# Shaping a minibinder against phosphoglycolate phosphatase

The starting design is a 70-residue minibinder that lays its first helix across a phosphoglycolate phosphatase from Bacillota. All structures and binding outcomes here are computed rather than measured.

Target sequence: MNKYVIFDIDGTLNQTALYALEAYKKALKKRGREVKDSEIISCIGLSPAGIIEKLFHSLPDEELKEWRKDIRDCEFELMEKNAAAFPGVRESLEKLQEAGYGLAICSNAFPEHIERVLEMIGVRQYFPVIGSLLMGGSKPEVLGALLKKLGCESACMVGDRKFDIEAARENHIPVIGCAYGYAPDEISSADRVVRHAGEIAGAVMELV

Starting binder: NDDDDDDENEKRLKMKVKLFLYEFFDDVSDLEISSLDDEMLNGLRNAFKKFGVPPEEFLDILEEIIEEIK

A model of the two together, with the target as the first chain:
């Protein structure tokens, strides 16, 4: 594959809020906290450590362990009922494959979570190569390691957060911002902005 | 203060490492560095590098964190 399209998951492929709002509310309520939906939405796409820092700043070791278990167990349970890709995602992935693009994932999540989400939303088969937080300490580093592994002539990043733009800029590739995601005010500086996931394939073909 | 900034970075690194370990190990009471495979060690090395830890200090600091969570 000479050309690759590299996707974030949450807010780009996956409607994460369909299950994450309830999962986080339950875990926070167990700990005597109530937060606005907007605060939880702002956590979508962050790494596990980034989420803790934003919600708690820090937690003692035993609470950290229990938080991780509570969130993971609750999200996995709710995914089975509520996980869905954004409308238009599958169509764009199929168009890109038919046009000869390789497809890859660049995510701040751990591998088991990535695999589970991609299976639950029915798109795992499109992504033979997956970049996770095991490949780098930051999204720019994960993307850099992924690009080196792919050895492609050109690539394009697709994401809905400023971190996706930063990763693309540091790796000198174009980026598509997904305004339909969870942070539309963060992605105005992308090389293209799409308002529906069905527009992704056309935007990629204009850039690479 | 400079000491506070260094302490805060150390706390962030430790939290990141502990979350990493809790992802892969439900029971950490017998955890050793030898329990980690090459992929896990690589992921941890990348995290340490992000926080400016010299490569020669990686194993010592990781061992300290593992003992801290037992």
């Amino acid at each position: 594959m000479n050309k690759y399209v590299i996707f974030d998951i949450d807010g780009t492929l996956n409607q994460t809020a369909l299950y994450a709002l309830e999962a986080y509310k339950k875990a926070l309520k167990k700990r005597g906290r109530e937060v606005k939906d907007s605060e939880i939405i702002s956590c979508i796409g962050l790494s596990p450590a980034g989420i803790i820092e934003k919600l708690f700043h820090s937690l003692p070791d035993e609470e950290l362990k229990e938080w991780r278990k509570d969130i993971r167990d609750c999200e996995f349970e709710l995914m089975e009922k509520n996980a869905a890709a954004f409308p238009g995602v599958r169509e764009s992935l199929e168009k890109l494959q038919e046009a000869g693009y390789g497809l890859a994932i660049c995510s701040n999540a751990f591998p088991e979570h990535i695999e589970r989400v991609l299976e639950m939303i029915g798109v795992r088969q499109y992504f033979p190569v997956i970049g996770s937080l095991l490949m780098g300490g930051s999204k720019p580093e994960v993307l850099g390691a992924l690009l080196k592994k792919l050895g492609c002539e050109s690539a394009c990043m697709v994401g809905d957060r400023k971190f996706d733009i930063e990763a693309a800029r540091e790796n000198h590739i174009p980026v598509i911002g997904c305004a339909y995601g969870y942070a539309p005010d963060e992605i105005s500086s992308a090389d293209r902005v799409v308002r529906h996931a069905g527009e992704i394939a056309g935007a990629v073909m204009e850039l690479v | 203060n400079d000491d506070d900034d260094d302490d805060e970075n150390e706390k962030r690194l430790k939290m990141k490492v502990k979350l990493f370990l809790y992802e892969f190990f439900d029971d950490v009471s017998d955890l050793e560095i030898s329990s980690l495979d090459d992929e896990m060690l690589n992921g941890l090395r990348n995290a340490f590098k992000k926080f400016g830890v010299p490569p020669e200090e990686f194993l010592d600091i990781l061992e300290e964190i593992i003992e801290e969570i037992k």

On binder helix 1, M15, L19 and Y22 gather around target L64, while F20 and F24 cover target F110 and L134. Binder R12, K18 and E23 form salt bridges with target E53, D61 and R68, respectively. Helix 2 reaches the target loop around G137.

Below, residues are the binder's unless marked as the target's. Each variant is built on and compared with the current lead, initially the starting design.

## The surface around target P48 and A49

How does L19V with E68R rate for affinity: positive, negative or null? Negative, the prediction says, and no reliable pose emerges. Valine may be too short to replace leucine against target A49, L64 and R68. The charge reversal near target D61 cannot be judged separately.

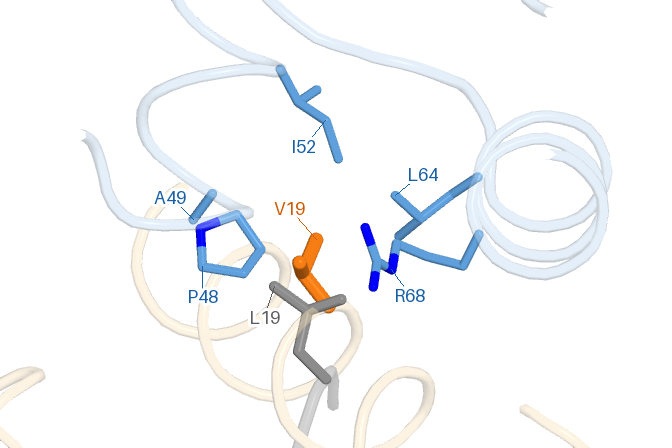
L19V beside target A49, L64 and R68, with the old side chain gray, the new orange and target residues blue. The close-ups each come from a single predicted structure, whose polar contacts are dashed; some don't hold up in repeat predictions, and the text doesn't count them.

Is the K16E, K50H, I69V variant worth synthesizing for tighter binding? Likely yes: predicted binding improves, making it the current lead. In a shifted pose, E16 hydrogen-bonds to target S47 and the A49 backbone, and H50 to target N108. V69 makes no lasting contact. The new bonds may help, though no substitution is isolated.

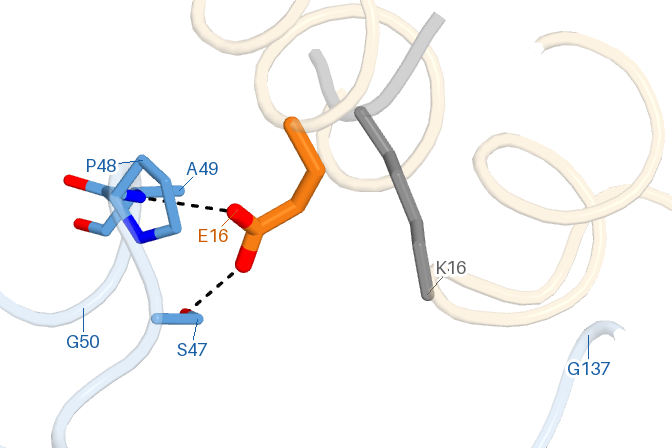
K16E beside target S47, A49 and G137.

True or false: combining L19W, N46T and F51W weakens binding? True, it is predicted to be far weaker. The pose moves, W19 reaches target W67 but loses A49 and I52, and T46 drops the hydrogen bond to target L133's backbone. W51 leaves target P48. The bulky tryptophans may be displacing the binder.

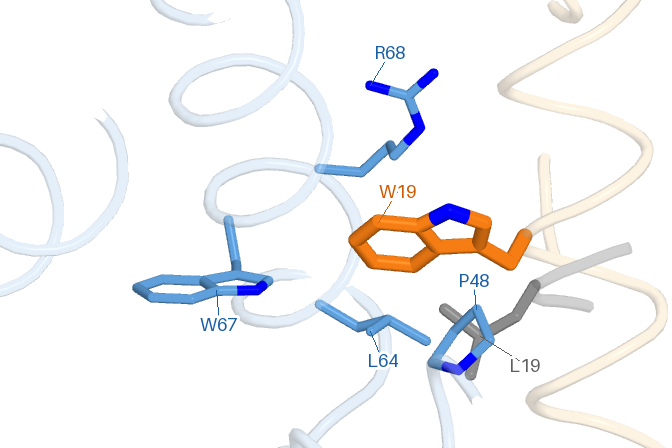
L19W near target P48, L64, W67 and R68, with the old binder laid onto the new pose.

## The middle of binder helix 1

Is F20Q positive, negative or null for predicted affinity? Negative, most likely. Glutamine still rests on target F110, but L19 loses target I52 and E68 approaches the like-charged target D61. In this background, the ring may help seat the helix.

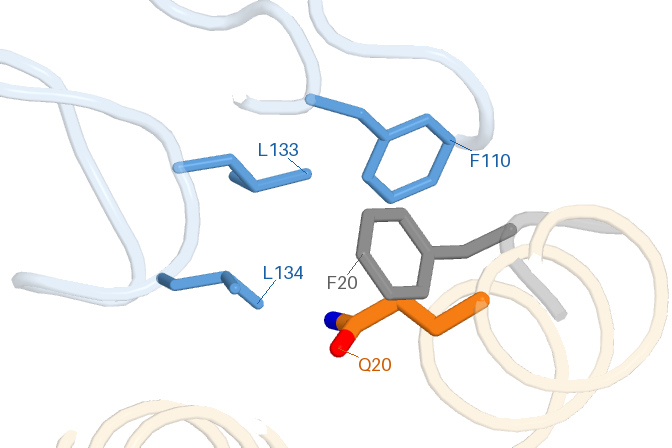
F20Q beside target F110, L133 and L134.

Does E16S merit synthesis? Probably so: it is predicted to bind more tightly and becomes the current lead. Serine gives up glutamate's hydrogen bonds and only grazes target A49, but the pose shifts, bringing K18 against target D61 and F20 against target L134. A small side chain may let its neighbors settle.

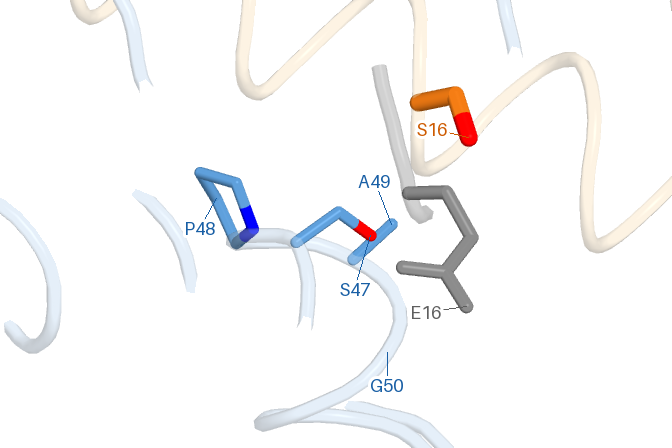
E16S beside target S47, P48 and A49.

Is it true that L19F, G43K and H50E together weaken binding? Yes, greatly in the prediction, which finds no dependable pose. Phenylalanine may crowd leucine's site, and lysine adds bulk near target L134. H50 hydrogen-bonds to target E141 in the current lead, so glutamate there could be repelled.

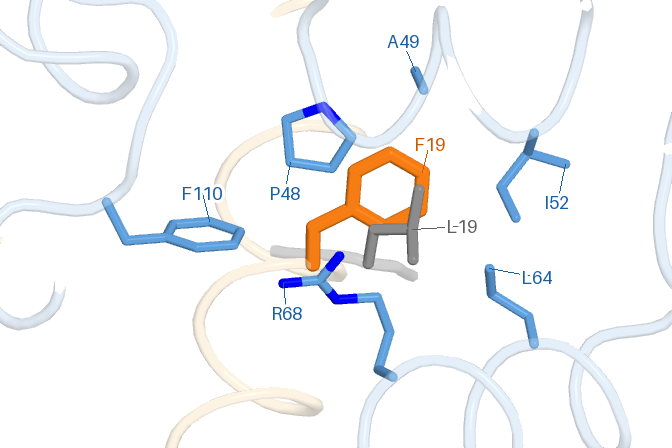
L19F among target P48, A49, L64 and R68.

## The target's K65 helix and G137 loop

Which way does R12K with Y22L move affinity, if at all? Sharply down, by the computation, with no trustworthy pose to inspect. In the current lead, R12 pairs with target E53 and Y22 lies across target L64 and K65. Leucine may cover that surface poorly, but the effects are not separated.

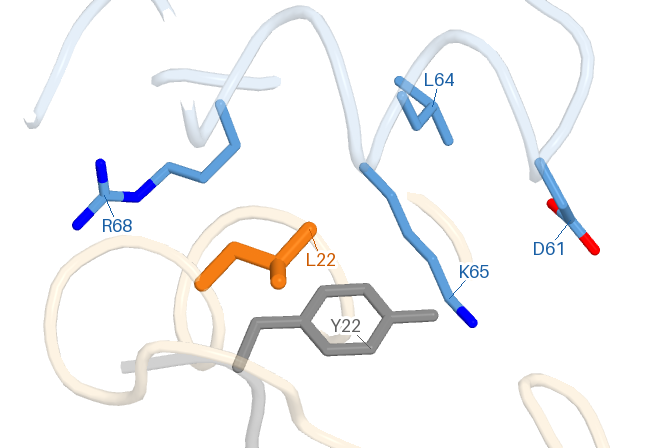
Y22L beside target D61, L64 and K65.

Would D26E with H50F be worth making? No, it is expected to bind worse. E26 loses the salt bridge that D26 makes with target R72. F50 stays against target G137 but gives up the hydrogen bond to target E141. Either polar loss could matter.

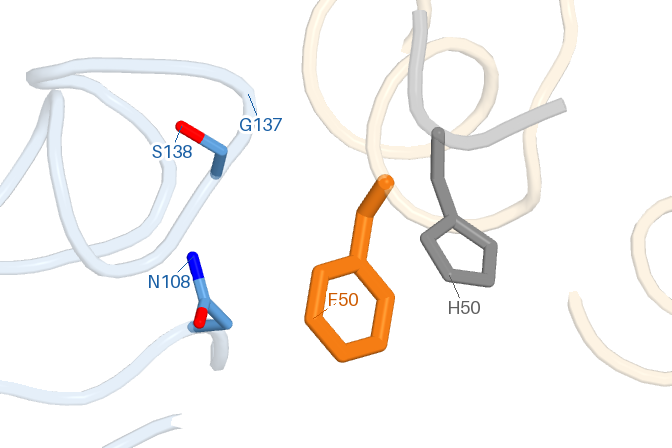
H50F near target N108, G137 and S138, with the old binder laid onto the new pose.

True or false: F20N, Y22Q and H50M make a weaker binder? True, much weaker as modelled, and its placement is uncertain. Removing the rings that meet target F110, L64 and G137 all at once may sacrifice too much packing.

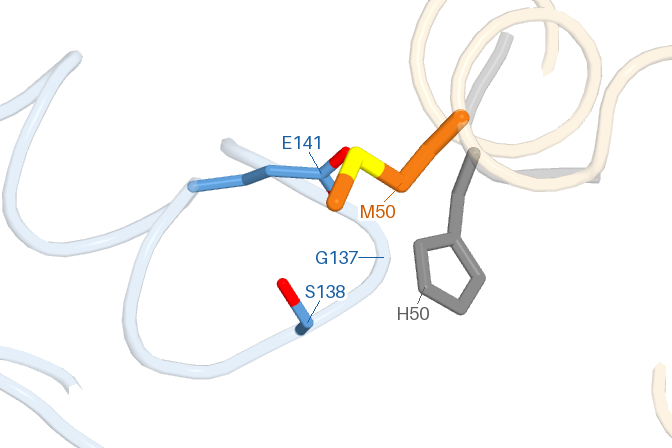
H50M near target G137, S138 and E141, with the variant laid onto the earlier design's pose.

## The flanks at target E53 and R72

How would you rate R12K with M15L for affinity? Strongly negative, according to the prediction. K12 keeps the salt bridge to target E53, though not the packing. L15 loses target I52, and neighboring contacts rearrange. Branched leucine may fit here less comfortably than flexible methionine.

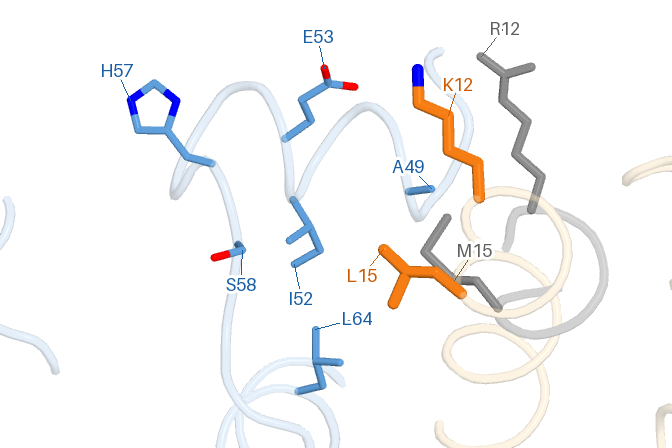
M15L and R12K beside target A49, I52, E53 and L64.

Should you synthesize E8K with D26N for tighter binding? No, predicted binding is far worse. Position 8 loses only a glancing contact with target H57, while neutral N26 forfeits the salt bridge to target R72. Both substitutions make the binder less negative, so electrostatics may contribute, but the contacts do not explain so large a drop.

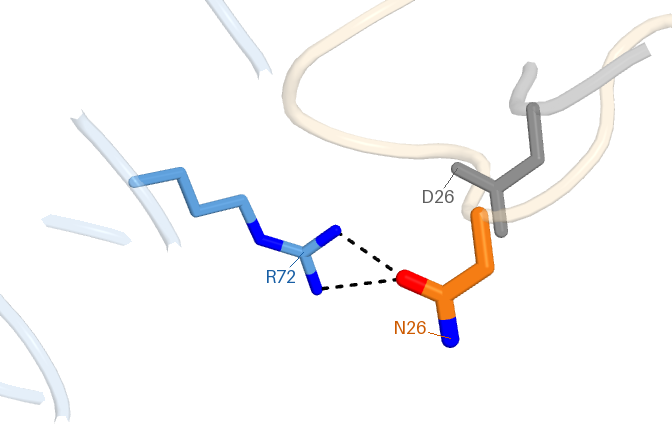
D26N beside target R72.

## The patch around target F110

Is it true that R12K with F20Q weakens binding? No, predicted binding strengthens, and this becomes the current lead. K12 still pairs with target E53, Q20 lies against target F110 and L134, and L19 regains target I52. F20Q alone fared worse before E16S, and R12K appeared in losing combinations, so their value seems to depend on context.

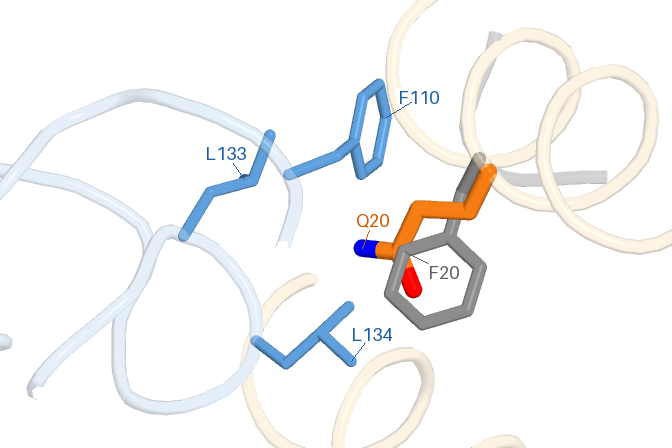
F20Q beside target F110, L133 and L134.

Is K11R with E23Y positive, negative or null for affinity? Positive in the prediction, and both carry forward. Where K11 had no stable partner, R11 forms a salt bridge with target E53 and a hydrogen bond to target H57's backbone. Y23 trades the salt bridge to target R68 for packing across target R68, F110, P111 and E112. It also replaces likely repulsion from target E112 with a hydrogen bond to that residue's backbone. Either substitution could supply the gain.

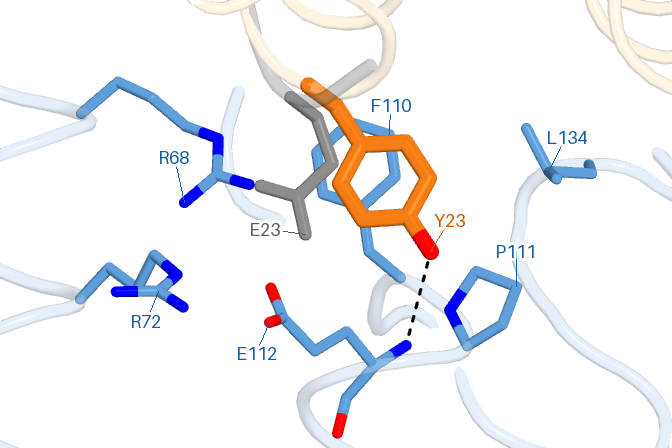
E23Y among target R68, F110, P111 and E112.

Is Y23W with N42R worth a synthesis? No, the computation points to weaker binding. Tryptophan reaches target R72 but loses target P111 and the bond to target E112's backbone, suggesting that tyrosine's shape and hydroxyl suit this patch. Position 42 only brushes target L134 before and after.

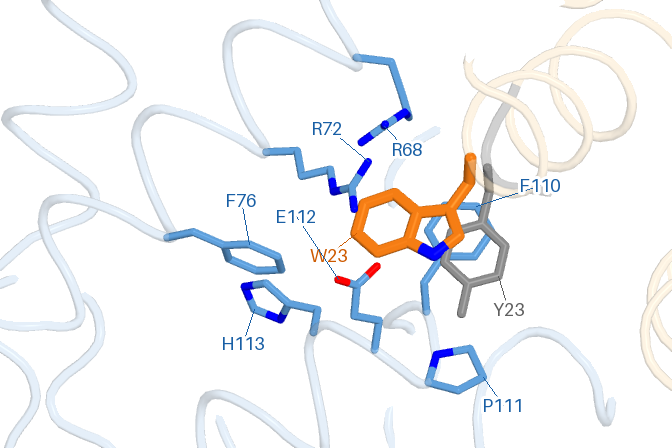
Y23W among target R68, R72, F110 and E112.

True or false: M15L, Y22F and Y23Q together weaken binding? True, by a large predicted margin. F22 loses tyrosine's hydrogen bond to target D61's backbone. Q23 hydrogen-bonds to target R68 and E112 but packs less broadly. L15 keeps target I52 this time, while L19 loses it. Any of these changes may contribute.

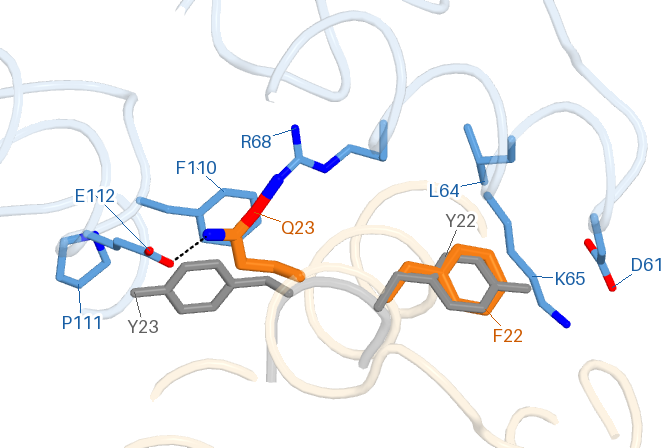
Y23Q and Y22F beside target D61, K65, R68, F110 and E112.

## The whole interface

The best design overall carries K11R, R12K, K16S, F20Q, E23Y, K50H and I69V. It is predicted to bind far better than the start, with a confidently modelled interface.

Final binder: NDDDDDDENERKLKMSVKLQLYYFFDDVSDLEISSLDDEMLNGLRNAFKHFGVPPEEFLDILEEIIEEVK

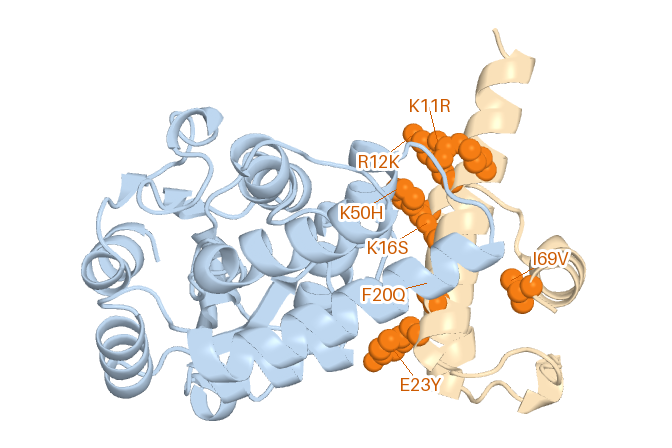
The final complex, with the target pale blue, the binder pale orange and side chains that differ from the start as orange spheres.

The predictions favor a helix 1 core of flexible M15 and medium-sized L19 against target A49, I52 and L64. They favor tyrosines at 22 and 23, which combine packing with hydrogen bonds to the backbone at target D61 and E112. Around these, they favor R11 and K18 opposite target E53 and D61, a small serine at 16, and a hydrogen-bonding histidine at 50 facing target E141. Q20 and F24 cover target L134, although glutamine's value depends on its background.

Variants that shrink or enlarge L19, put leucine at 15, or replace either tyrosine or H50 all fare worse in the predictions. Those substitutions came with others, so treat them as risks to avoid rather than proven causes.